User: Which surface of the target does this antibody Fv cover? The target is the bacterial small ribosomal subunit protein bS20.

Target sequence: MANTKQAKKRVRQAEKHRQHNASMRSMLRTYIKKVAAAITTGDQQVALSALREATPVIDSMVNKKIIHRNKAARHKSRLTAHIKKMGEQSSAAASK

Starting binder: VH: EVQLQESGPSLVKPSQTLSLTCSVTGDSVTSDVWSWIRKFPGNKLEYMGYINKAGTSHYHPSLKSRISITRDTSKNQYYLQLNSVTTEDTATYYCASNTRFVWGAGTTVTVSS VL: DIVLTQSPATLSVTPGDSVSLSCRASQSVQDILHWYQQKSHESPRLLIKYANERASGIPSRFSGSGSGTDFTLSINSVETEDFGMYFCQQRLSLPATFGGGTKLEIK

Predicted structure:
């Protein structure tokens, strides 16, 4: 039989986890903004460096189940491909 | 189709400033990321730094205190300035396009009394 | 700084031989590794970008492989114009760095 003290403990623990997850998501957003800014400037080296710094944060969030592994893998793959292509010149650049 | 050509002095005295110019043709100096790379005697290559499309420069940490990379959009050129040179700065200096991987012909600079 | 170690330092071969040049990184550079050729009195020329993508105009006898820390440049049936220096470069981590080079020489 769960009592009121056990129920109150579960509420406190849930709130701590919610605050931690929000902090982790905010940190990831900051790293993703660095990558996006570097892409805007065309600076592949800074973009790759920022993505490398973000990778441990993304991996930690997957390990803590804040984001799904498949979503994280797709995001990293999409960003990496975009960064590699950002320096390529095309006569039809408008179509990209 | 993009071409890069280095120009500047071939001899610089110790403690002076080495200044080199890279003239870019076939593209705008604002349309790529442009770098300076040097090759020491003995075939060792060093990536000195670059200037990106926004005009922001990034430098090798060991050179950060004495290097400057700038550009002039009206002349379609970008520049290397290396202060307080020593004989260890003797090298062939190349300008290069980062995104096209195209290098200039290179210019040899000797630092000697 | 990521150190790139190229081996061997020198390869002596006869035209027609097939060779492999090694580049090992001190930590993972993913596939952000490029190969250049530099002949005497010339500027470097890009051969392979991103570990395995042959650059425009590069003969099919050149190929690249590897990822992470171990990379190989292969030349199938070396031709006389292939003799010179070969360098690997990583651009994943700032500062970008080069390997010490492999000299490909005749005999």
């Amino acid at each position: 039989m769960a009592n009121t003290k056990q129920a109150k403990k579960r509420v406190r623990q849930a709130e701590k986890h919610r605050q931690h997850n929000a902090s982790m998501r905010s940190m990831l957003r900051t790293y993703i903004k660095k990558v996006a800014a570097a892409i805007t400037t065309g600076d592949q080296q800074v973009a790759l460096s920022a993505l490398r710094e973000a990778t441990p944060v993304i991996d930690s969030m997957v390990n803590k189940k804040i984001i799904h592994r498949n979503k994280a893998a797709r995001h990293k793959s999409r960003l990496t491909a975009h960064i590699k292509k950002m320096g390529e010149q095309s006569s039809a650049a408008a179509s990209k | 189709e993009v071409q890069l050509q280095e120009s500047g002095p071939s001899l610089v005295k110790p403690s002076q400033t080495l200044s080199l110019t890279c003239s870019v043709t076939g593209d705008s100096v604002t349309s790529d990321v442009w770098s300076w790379i040097r090759k020491f005697p003995g075939n060792k290559l060093e990536y000195m730094g670059y200037i990106n499309k926004a005009g922001t420069s990034h430098y090798h940490p060991s050179l950060k205190s004495r290097i400057s990379i700038t550009r002039d959009t009206s002349k379609n050129q970008y520049y290397l300035q290396l202060n307080s040179v020593t004989t260890e700065d003797t090298a062939t200096y190349y300008c290069a396009s980062n995104t096209r991987f195209v290098w200039g012909a290179g210019t040899t600079v000797t630092v000697s009394s | 700084d990521i150190v790139l170690t190229q081996s061997p330092a020198t390869l002596s071969v006869t035209p027609g031989d097939s060779v492999s040049l090694s580049c090992r990184a001190s930590q993972s550079v993913q596939d952000i590794l490029h190969w250049y050729q530099q002949k005497s009195h010339e500027s470097p020329r890009l051969l392979i970008k991103y570990a395995n993508e042959r650059a425009s105009g590069i003969p099919s006898r050149f190929s690249g492989s590897g990822s992470g820390t171990d990379f190989t440049l292969s030349i199938n049936s070396v031709e006389t114009e292939d003799f010179g220096m070969y360098f690997c470069q990583q651009r994943l981590s700032l500062p970008a760095t080069f390997g010490g080079g492999t000299k490909l020489e005749i005999k």

Expert: It covers the target's loop at G42 and D43, the helical residues beside it from T41 to R52, and another helical stretch around K84 and G87. Numbering runs sequentially along each chain and follows no antibody scheme. All structures and outcomes here come from computational prediction, and none is measured.

User: Light-chain L92, in CDR-L3, rests against target L48 and R52. Is the L92F candidate a stronger binder?

Expert: No, it is predicted to bind about as well. The phenylalanine lies against target R52 and hydrogen-bonds to it through the backbone, but the L48 contact goes, as does a hydrogen bond from heavy-chain Y47 to target Q45. These changes may cancel. The starting design remains the parent, the best design so far.

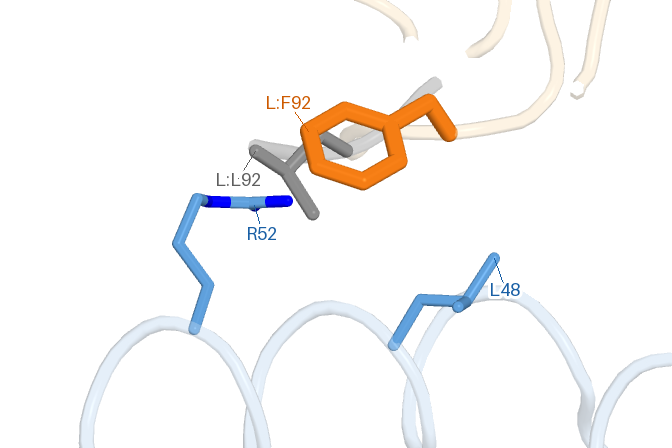
Light-chain L92F, with the old side chain in gray, the new one in orange, and target L48 and R52 in blue. Only one of the repeated predictions is pictured each time, with dashes for its possible hydrogen bonds; the description keeps to bonds found in a majority of the models.

User: Heavy-chain S31, in CDR-H1, only grazes target Q89. Will S31R let the binder engage the target more strongly?

Expert: No, about as strongly, by prediction. The arginine merely brushes target S90 and appears to find no partner for its charge. The parent stays.

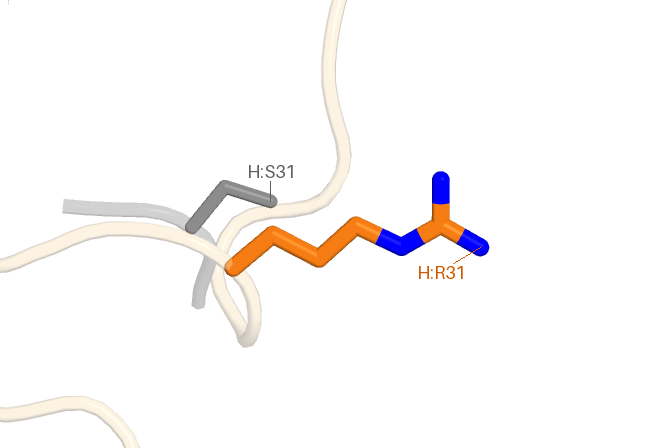
Heavy-chain S31R, with no target residue near enough to draw.

User: Heavy-chain K53, in CDR-H2, lies against target T41 and G42. What happens to affinity with K53R?

Expert: Predicted affinity holds steady, so the parent is unchanged. The arginine keeps the G42 contact and forms a backbone-to-backbone hydrogen bond with target T41. One long, positive side chain seems to serve as well as the other.

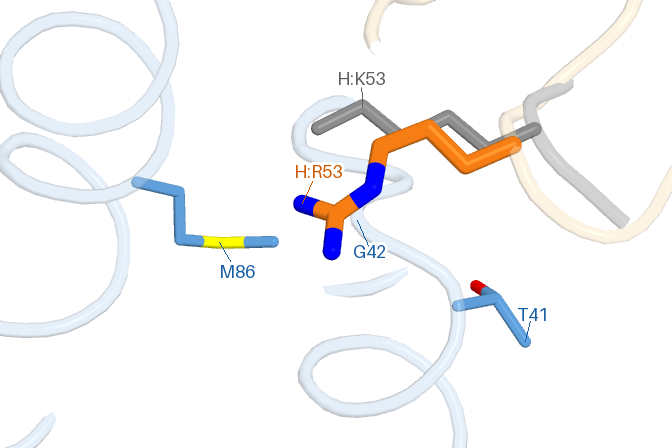
Heavy-chain K53R with target T41, G42 and M86.

User: Light-chain R91, in CDR-L3, has only faint contact with target Q45 and L48. Tell me plainly whether R91E helps or harms binding.

Expert: It harms predicted binding severely and is dropped. The candidate cannot be placed reliably on the target, so its contacts offer no explanation. Reversing the charge might disturb the loop or the local electrostatics.

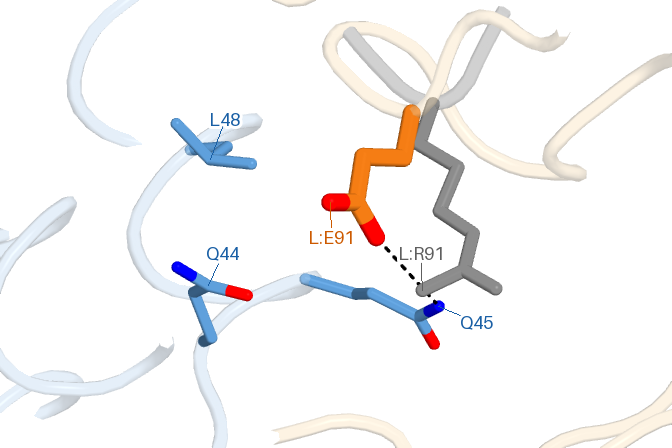
Light-chain R91E with target Q44, Q45 and L48.

User: Light-chain D31, in CDR-L1, forms a salt bridge with target K84. Is D31N worth pursuing for binding?

Expert: No, it is predicted to bind worse, and the parent keeps D31. The binding geometry is too uncertain to describe new contacts. Asparagine has a similar shape but no charge, which probably matters in a parent with no other salt bridge to target K84.

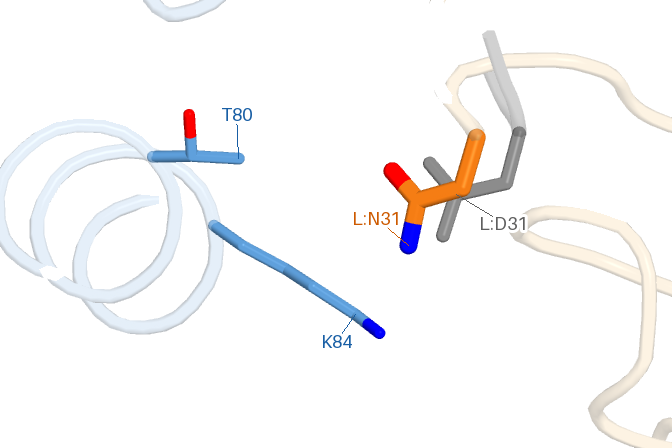
Light-chain D31N with target T80 and K84.

User: Light-chain Q27, in CDR-L1, hydrogen-bonds to target R52. Label Q27Y as gain, loss or neutral for binding.

Expert: Neutral in the prediction, so it is not kept. The tyrosine makes no lasting target contact, while light-chain S93 settles against R52. Either that compensates, or the original hydrogen bond contributes little.

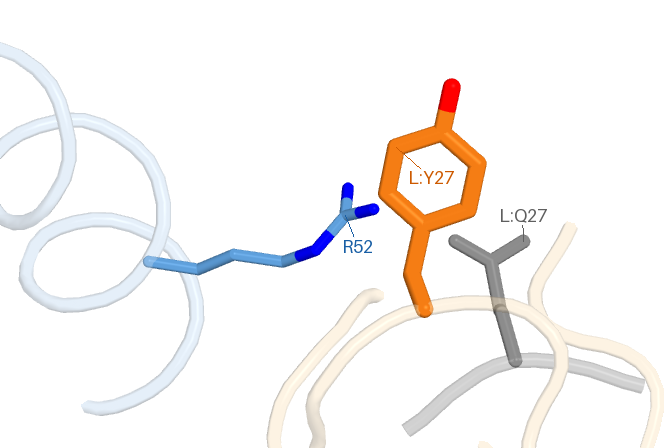
Light-chain Q27Y with target R52.

User: Light-chain A96, in CDR-L3, just reaches target Q45. Is the A96T candidate a stronger binder?

Expert: No, its modelled binding is about the same, and the parent stays. Threonine also only skims Q45, perhaps because it adds little reach. Elsewhere, Q45 gains a hydrogen bond from the light-chain R91 backbone and loses the one from heavy-chain Y47.

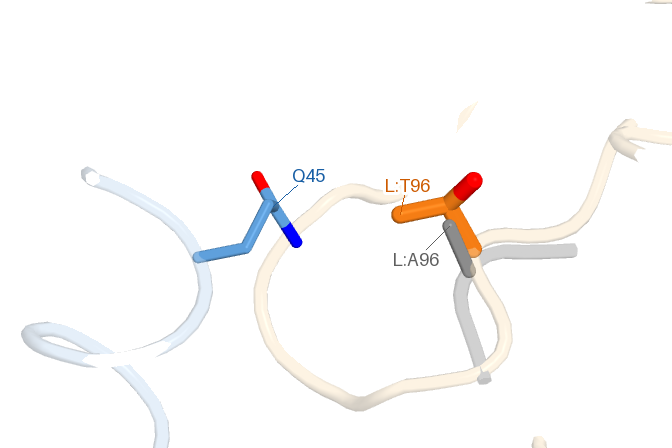
Light-chain A96T with target Q45.

User: Light-chain I32, in CDR-L1, sits against target L48. Will I32F let the binder engage more strongly?

Expert: Yes, more strongly, the prediction says. The phenylalanine touches target L48, T80 and K84, so the broad ring probably helps by spanning both helical stretches. Light-chain Y50 also gains contact with target E88, and the light-chain R91 backbone replaces heavy-chain Y47 in hydrogen-bonding to target Q45. This candidate becomes the parent.

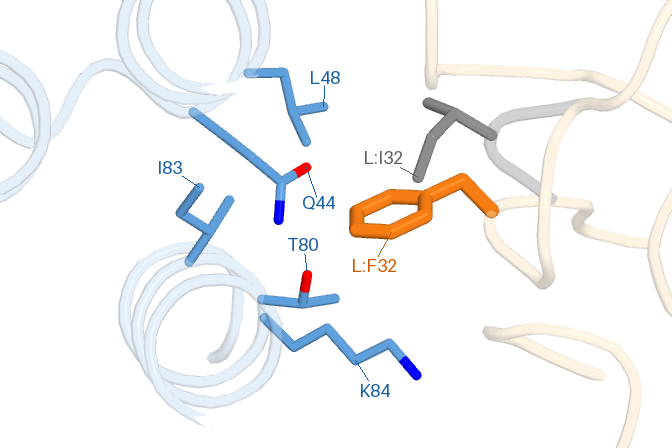
Light-chain I32F with target Q44, L48, T80, I83 and K84.

User: In this parent, heavy-chain S31 has no consistent target contact. What happens to affinity with S31N?

Expert: Computed affinity holds steady. The asparagine makes a backbone hydrogen bond to target Q89, while light-chain Y50 loses its contact with target E88. A bond at this edge seems to add little, and the mutation is left out.

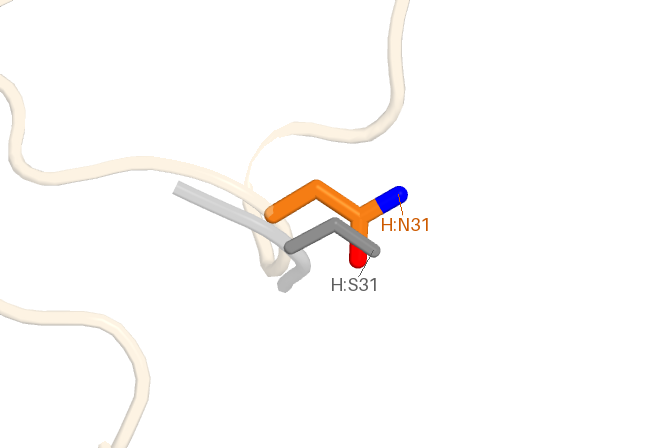
Heavy-chain S31N, with no target residue close enough to show.

User: Heavy-chain Y50, in CDR-H2, hydrogen-bonds to target D43 and lies against D43 and Q45. Heavy-chain T99, in CDR-H3, touches target G87 and Q89 and hydrogen-bonds to Q89. Does Y50F+T99S help or harm?

Expert: It harms predicted binding, so the parent stands. F50 lacks the hydroxyl and hardly reaches D43, S99 keeps only the G87 contact, and light-chain Y50 leaves target E88. Trimming both side chains plausibly thins the interface, but neither mutation can be blamed alone.

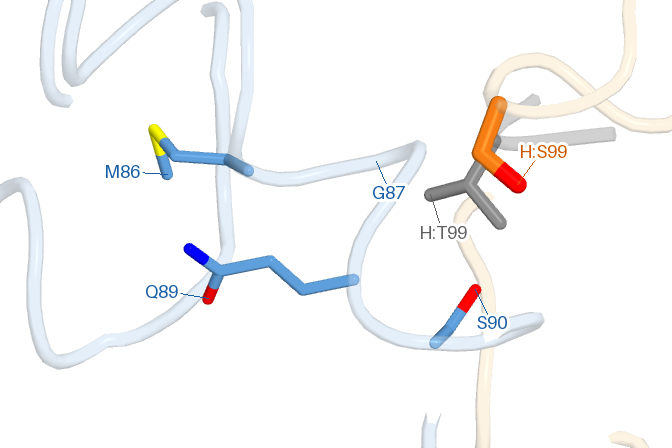
Heavy-chain T99S with target M86, G87, Q89 and S90.

User: Heavy-chain Y50 has those same contacts with target D43 and Q45, and light-chain L92 touches target L48. Is heavy-chain Y50E + light-chain L92F worth pursuing?

Expert: Not for binding, which is predicted to be unchanged. E50 puts a negative charge near the negative D43, while F92 touches target L48 and R52 and makes a backbone hydrogen bond to R52. Light-chain F32 gains target I83, and light-chain Y50 loses target E88. The added packing may offset the repulsion. Neither mutation is kept.

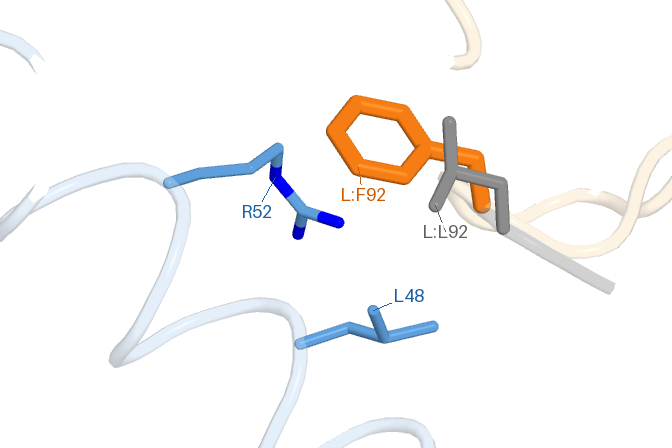
Light-chain L92F with target L48 and R52.

User: Light-chain Y50, in CDR-L2, hydrogen-bonds to target Q44 and rests on K84 and E88. Light-chain S93, in CDR-L3, grazes target Q45 and R52. Is Y50E+S93Y a gain, a loss or neutral?

Expert: A predicted loss, and the parent stays. Y93 lies against R52, but E50 retains only a faint touch on K84. The heavy chain gains contacts at target T41 and G42, while some binder contacts with target Q45 and T80 disappear. Removing the ring at position 50 may be the cost, though the pair does not isolate it.

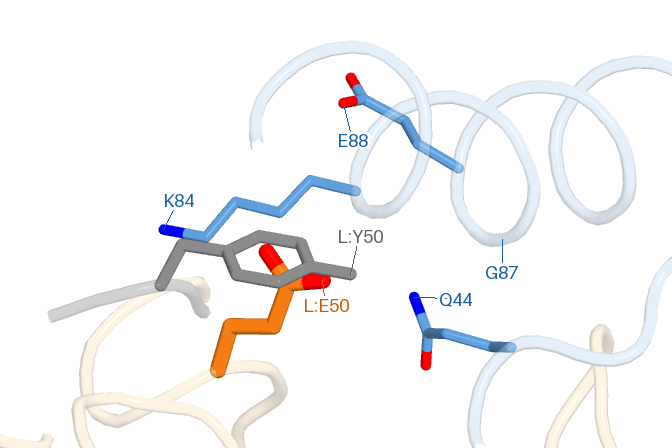
Light-chain Y50E with target Q44, K84, G87 and E88.

User: Take that same light-chain Y50, against target Q44, K84 and E88. Is Y50P alone a stronger binder?

Expert: No, it is predicted to be weaker and is set aside. Proline only brushes E88 and gives up Q44 and K84. Again the binder gains contacts at target T41 and G42 and loses some at Q45. Both replacements suggest that the tyrosine's ring and hydroxyl help seat the binder, and proline may also strain the loop.

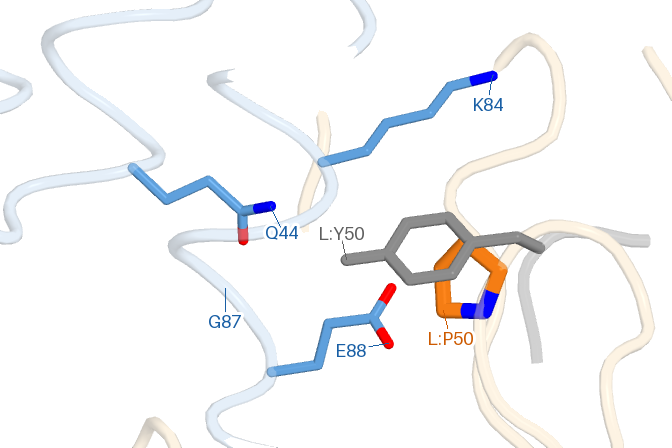
Light-chain Y50P with target Q44, K84, G87 and E88.

User: Heavy-chain T99 contacts target G87 and Q89, while light-chain N52, in CDR-L2, has no stable target contact. What happens to affinity with heavy-chain T99Y + light-chain N52S?

Expert: Predicted affinity rises, and both mutations enter the parent. Y99 lies against target G42, Q44, M86 and G87, hydrogen-bonds to the backbone of G42 and Q44, and makes a backbone hydrogen bond to target S91. Light-chain F32 gains target I83, and light-chain Y50 loses target E88. S52 still makes no regular contact. A tyrosine bridging loop and helix is the likelier cause, but neither mutation is tested alone.

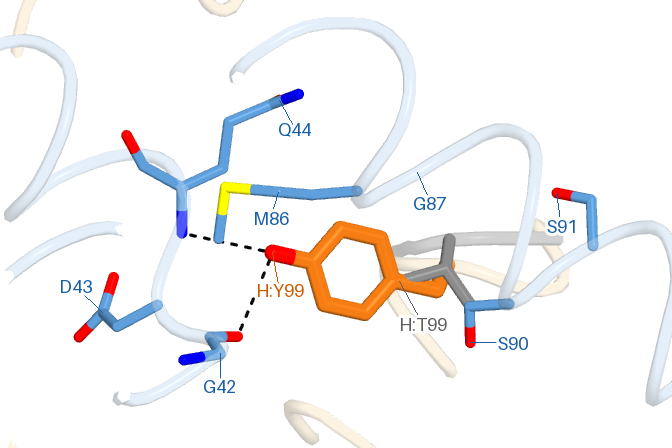
Heavy-chain T99Y with target residues including G42, Q44, M86 and G87.

User: Heavy-chain A54, in CDR-H2, now has no persistent target contact. Tell me plainly whether A54E helps or harms.

Expert: Neither, really, as modelled. The glutamate just skims target T41 and probably stays mostly in solvent. The parent keeps its alanine.

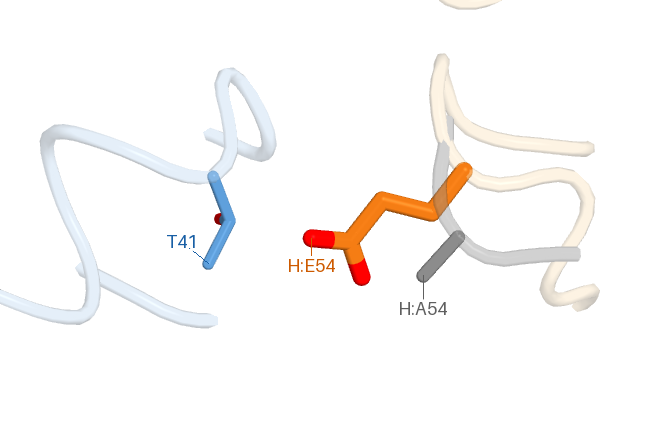
Heavy-chain A54E with target T41.

User: Heavy-chain D32, in CDR-H1, makes no regular target contact. Light-chain L92 touches target L48 and now has a backbone hydrogen bond to R52. Is heavy-chain D32N + light-chain L92I worth pursuing?

Expert: No, it is expected to bind worse, so both are dropped. N32 gains no contact, and I92 only grazes target Q45 and L48, without the R52 bond. Heavy-chain Y99 loses target M86, and light-chain R91 loses its backbone bond to Q45. Isoleucine branches close to the backbone and may fit poorly, though D32N could also act indirectly.

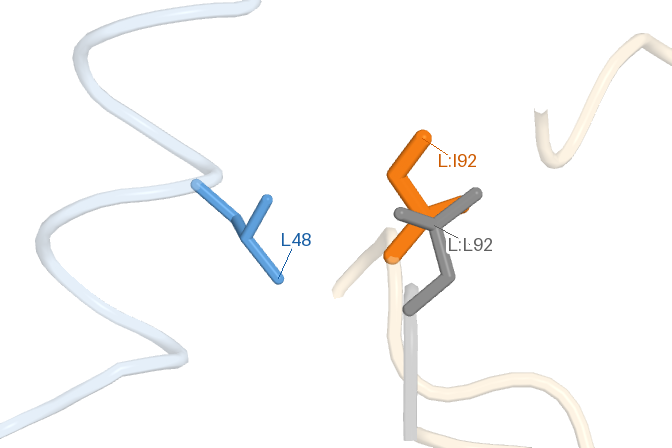
Light-chain L92I with target L48.

User: Light-chain D31 forms its salt bridge with target K84, and light-chain L94, in CDR-L3, leans on target Q45. Label D31N+L94M as gain, loss or neutral.

Expert: Neutral, by prediction, and the parent is unchanged. N31 and M94 keep only marginal contact with those partners, but light-chain E53 now forms a salt bridge with K84. That substitute may explain why D31N is tolerated here and not earlier, although the parent also differs and L94M is present.

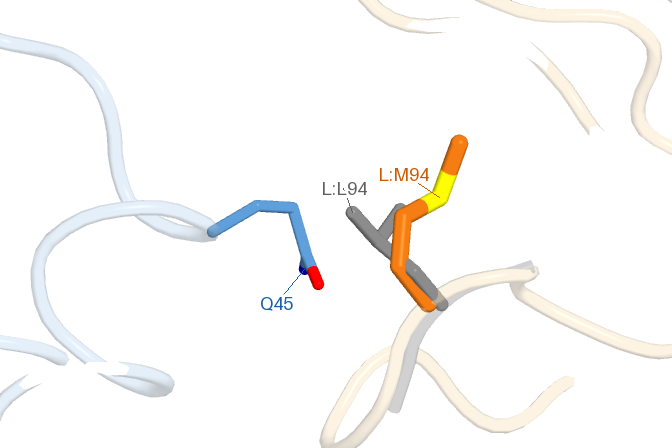
Light-chain L94M with target Q45.

User: Light-chain A96 has no steady contact with the target in this parent. Is the A96L candidate a stronger binder?

Expert: Yes, it is predicted to be stronger, and it becomes the parent. Leucine presses against target Q45. Its longer nonpolar side chain probably fills space that alanine leaves open and that threonine, in an earlier parent, hardly reaches.

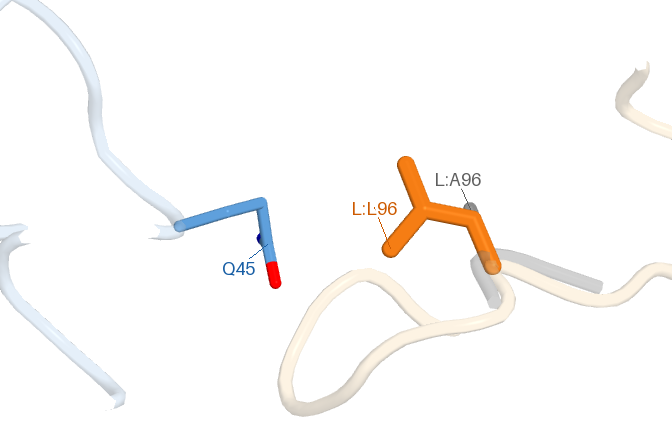
Light-chain A96L with target Q45.

User: Which design is best overall?

Expert: The one carrying heavy-chain T99Y and light-chain I32F+N52S+A96L. It is predicted to bind far better than the starting design, and its interface is modelled with confidence.

Final binder: VH: EVQLQESGPSLVKPSQTLSLTCSVTGDSVTSDVWSWIRKFPGNKLEYMGYINKAGTSHYHPSLKSRISITRDTSKNQYYLQLNSVTTEDTATYYCASNYRFVWGAGTTVTVSS VL: DIVLTQSPATLSVTPGDSVSLSCRASQSVQDFLHWYQQKSHESPRLLIKYASERASGIPSRFSGSGSGTDFTLSINSVETEDFGMYFCQQRLSLPLTFGGGTKLEIK

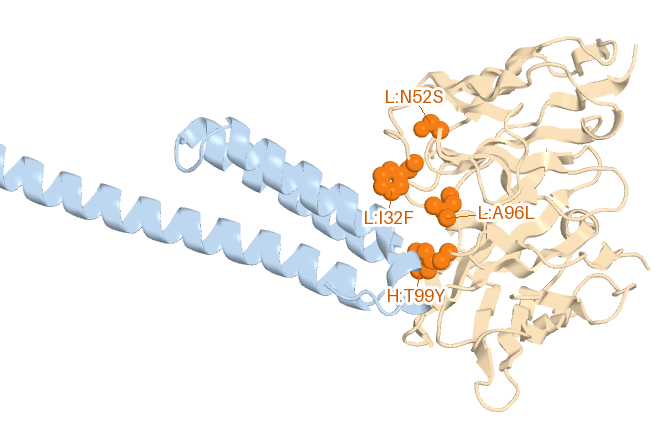
The whole final complex, with the target in pale blue, the binder in pale orange, and side chains that differ from the start as orange spheres.

User: What does this target want from a binder?

Expert: The predictions favor large side chains that fill the middle of the site. These are phenylalanine at light-chain 32, across target L48, T80, I83 and K84, leucine at light-chain 96, against target Q45, and probably tyrosine at heavy-chain 99, linking target G42 and Q44 with M86 and G87.

They also favor keeping light-chain Y50 for target Q44 and K84, light-chain R91 beside target Q45, and an acidic side chain within reach of K84. Light-chain 92 accepts leucine or phenylalanine near target L48 and R52. Heavy-chain Y50 and N52 supply hydrogen bonds to target D43, though that tyrosine is replaceable in one pairing.

The predictions argue most strongly against glutamate at light-chain 91. They also disfavor removing the light-chain Y50 ring, leaving target K84 without a charged partner, and the pairs heavy-chain Y50F+T99S and heavy-chain D32N + light-chain L92I. The mutations at the rim, at heavy-chain 31, 53 and 54 and light-chain 27, leave expected binding about where it is.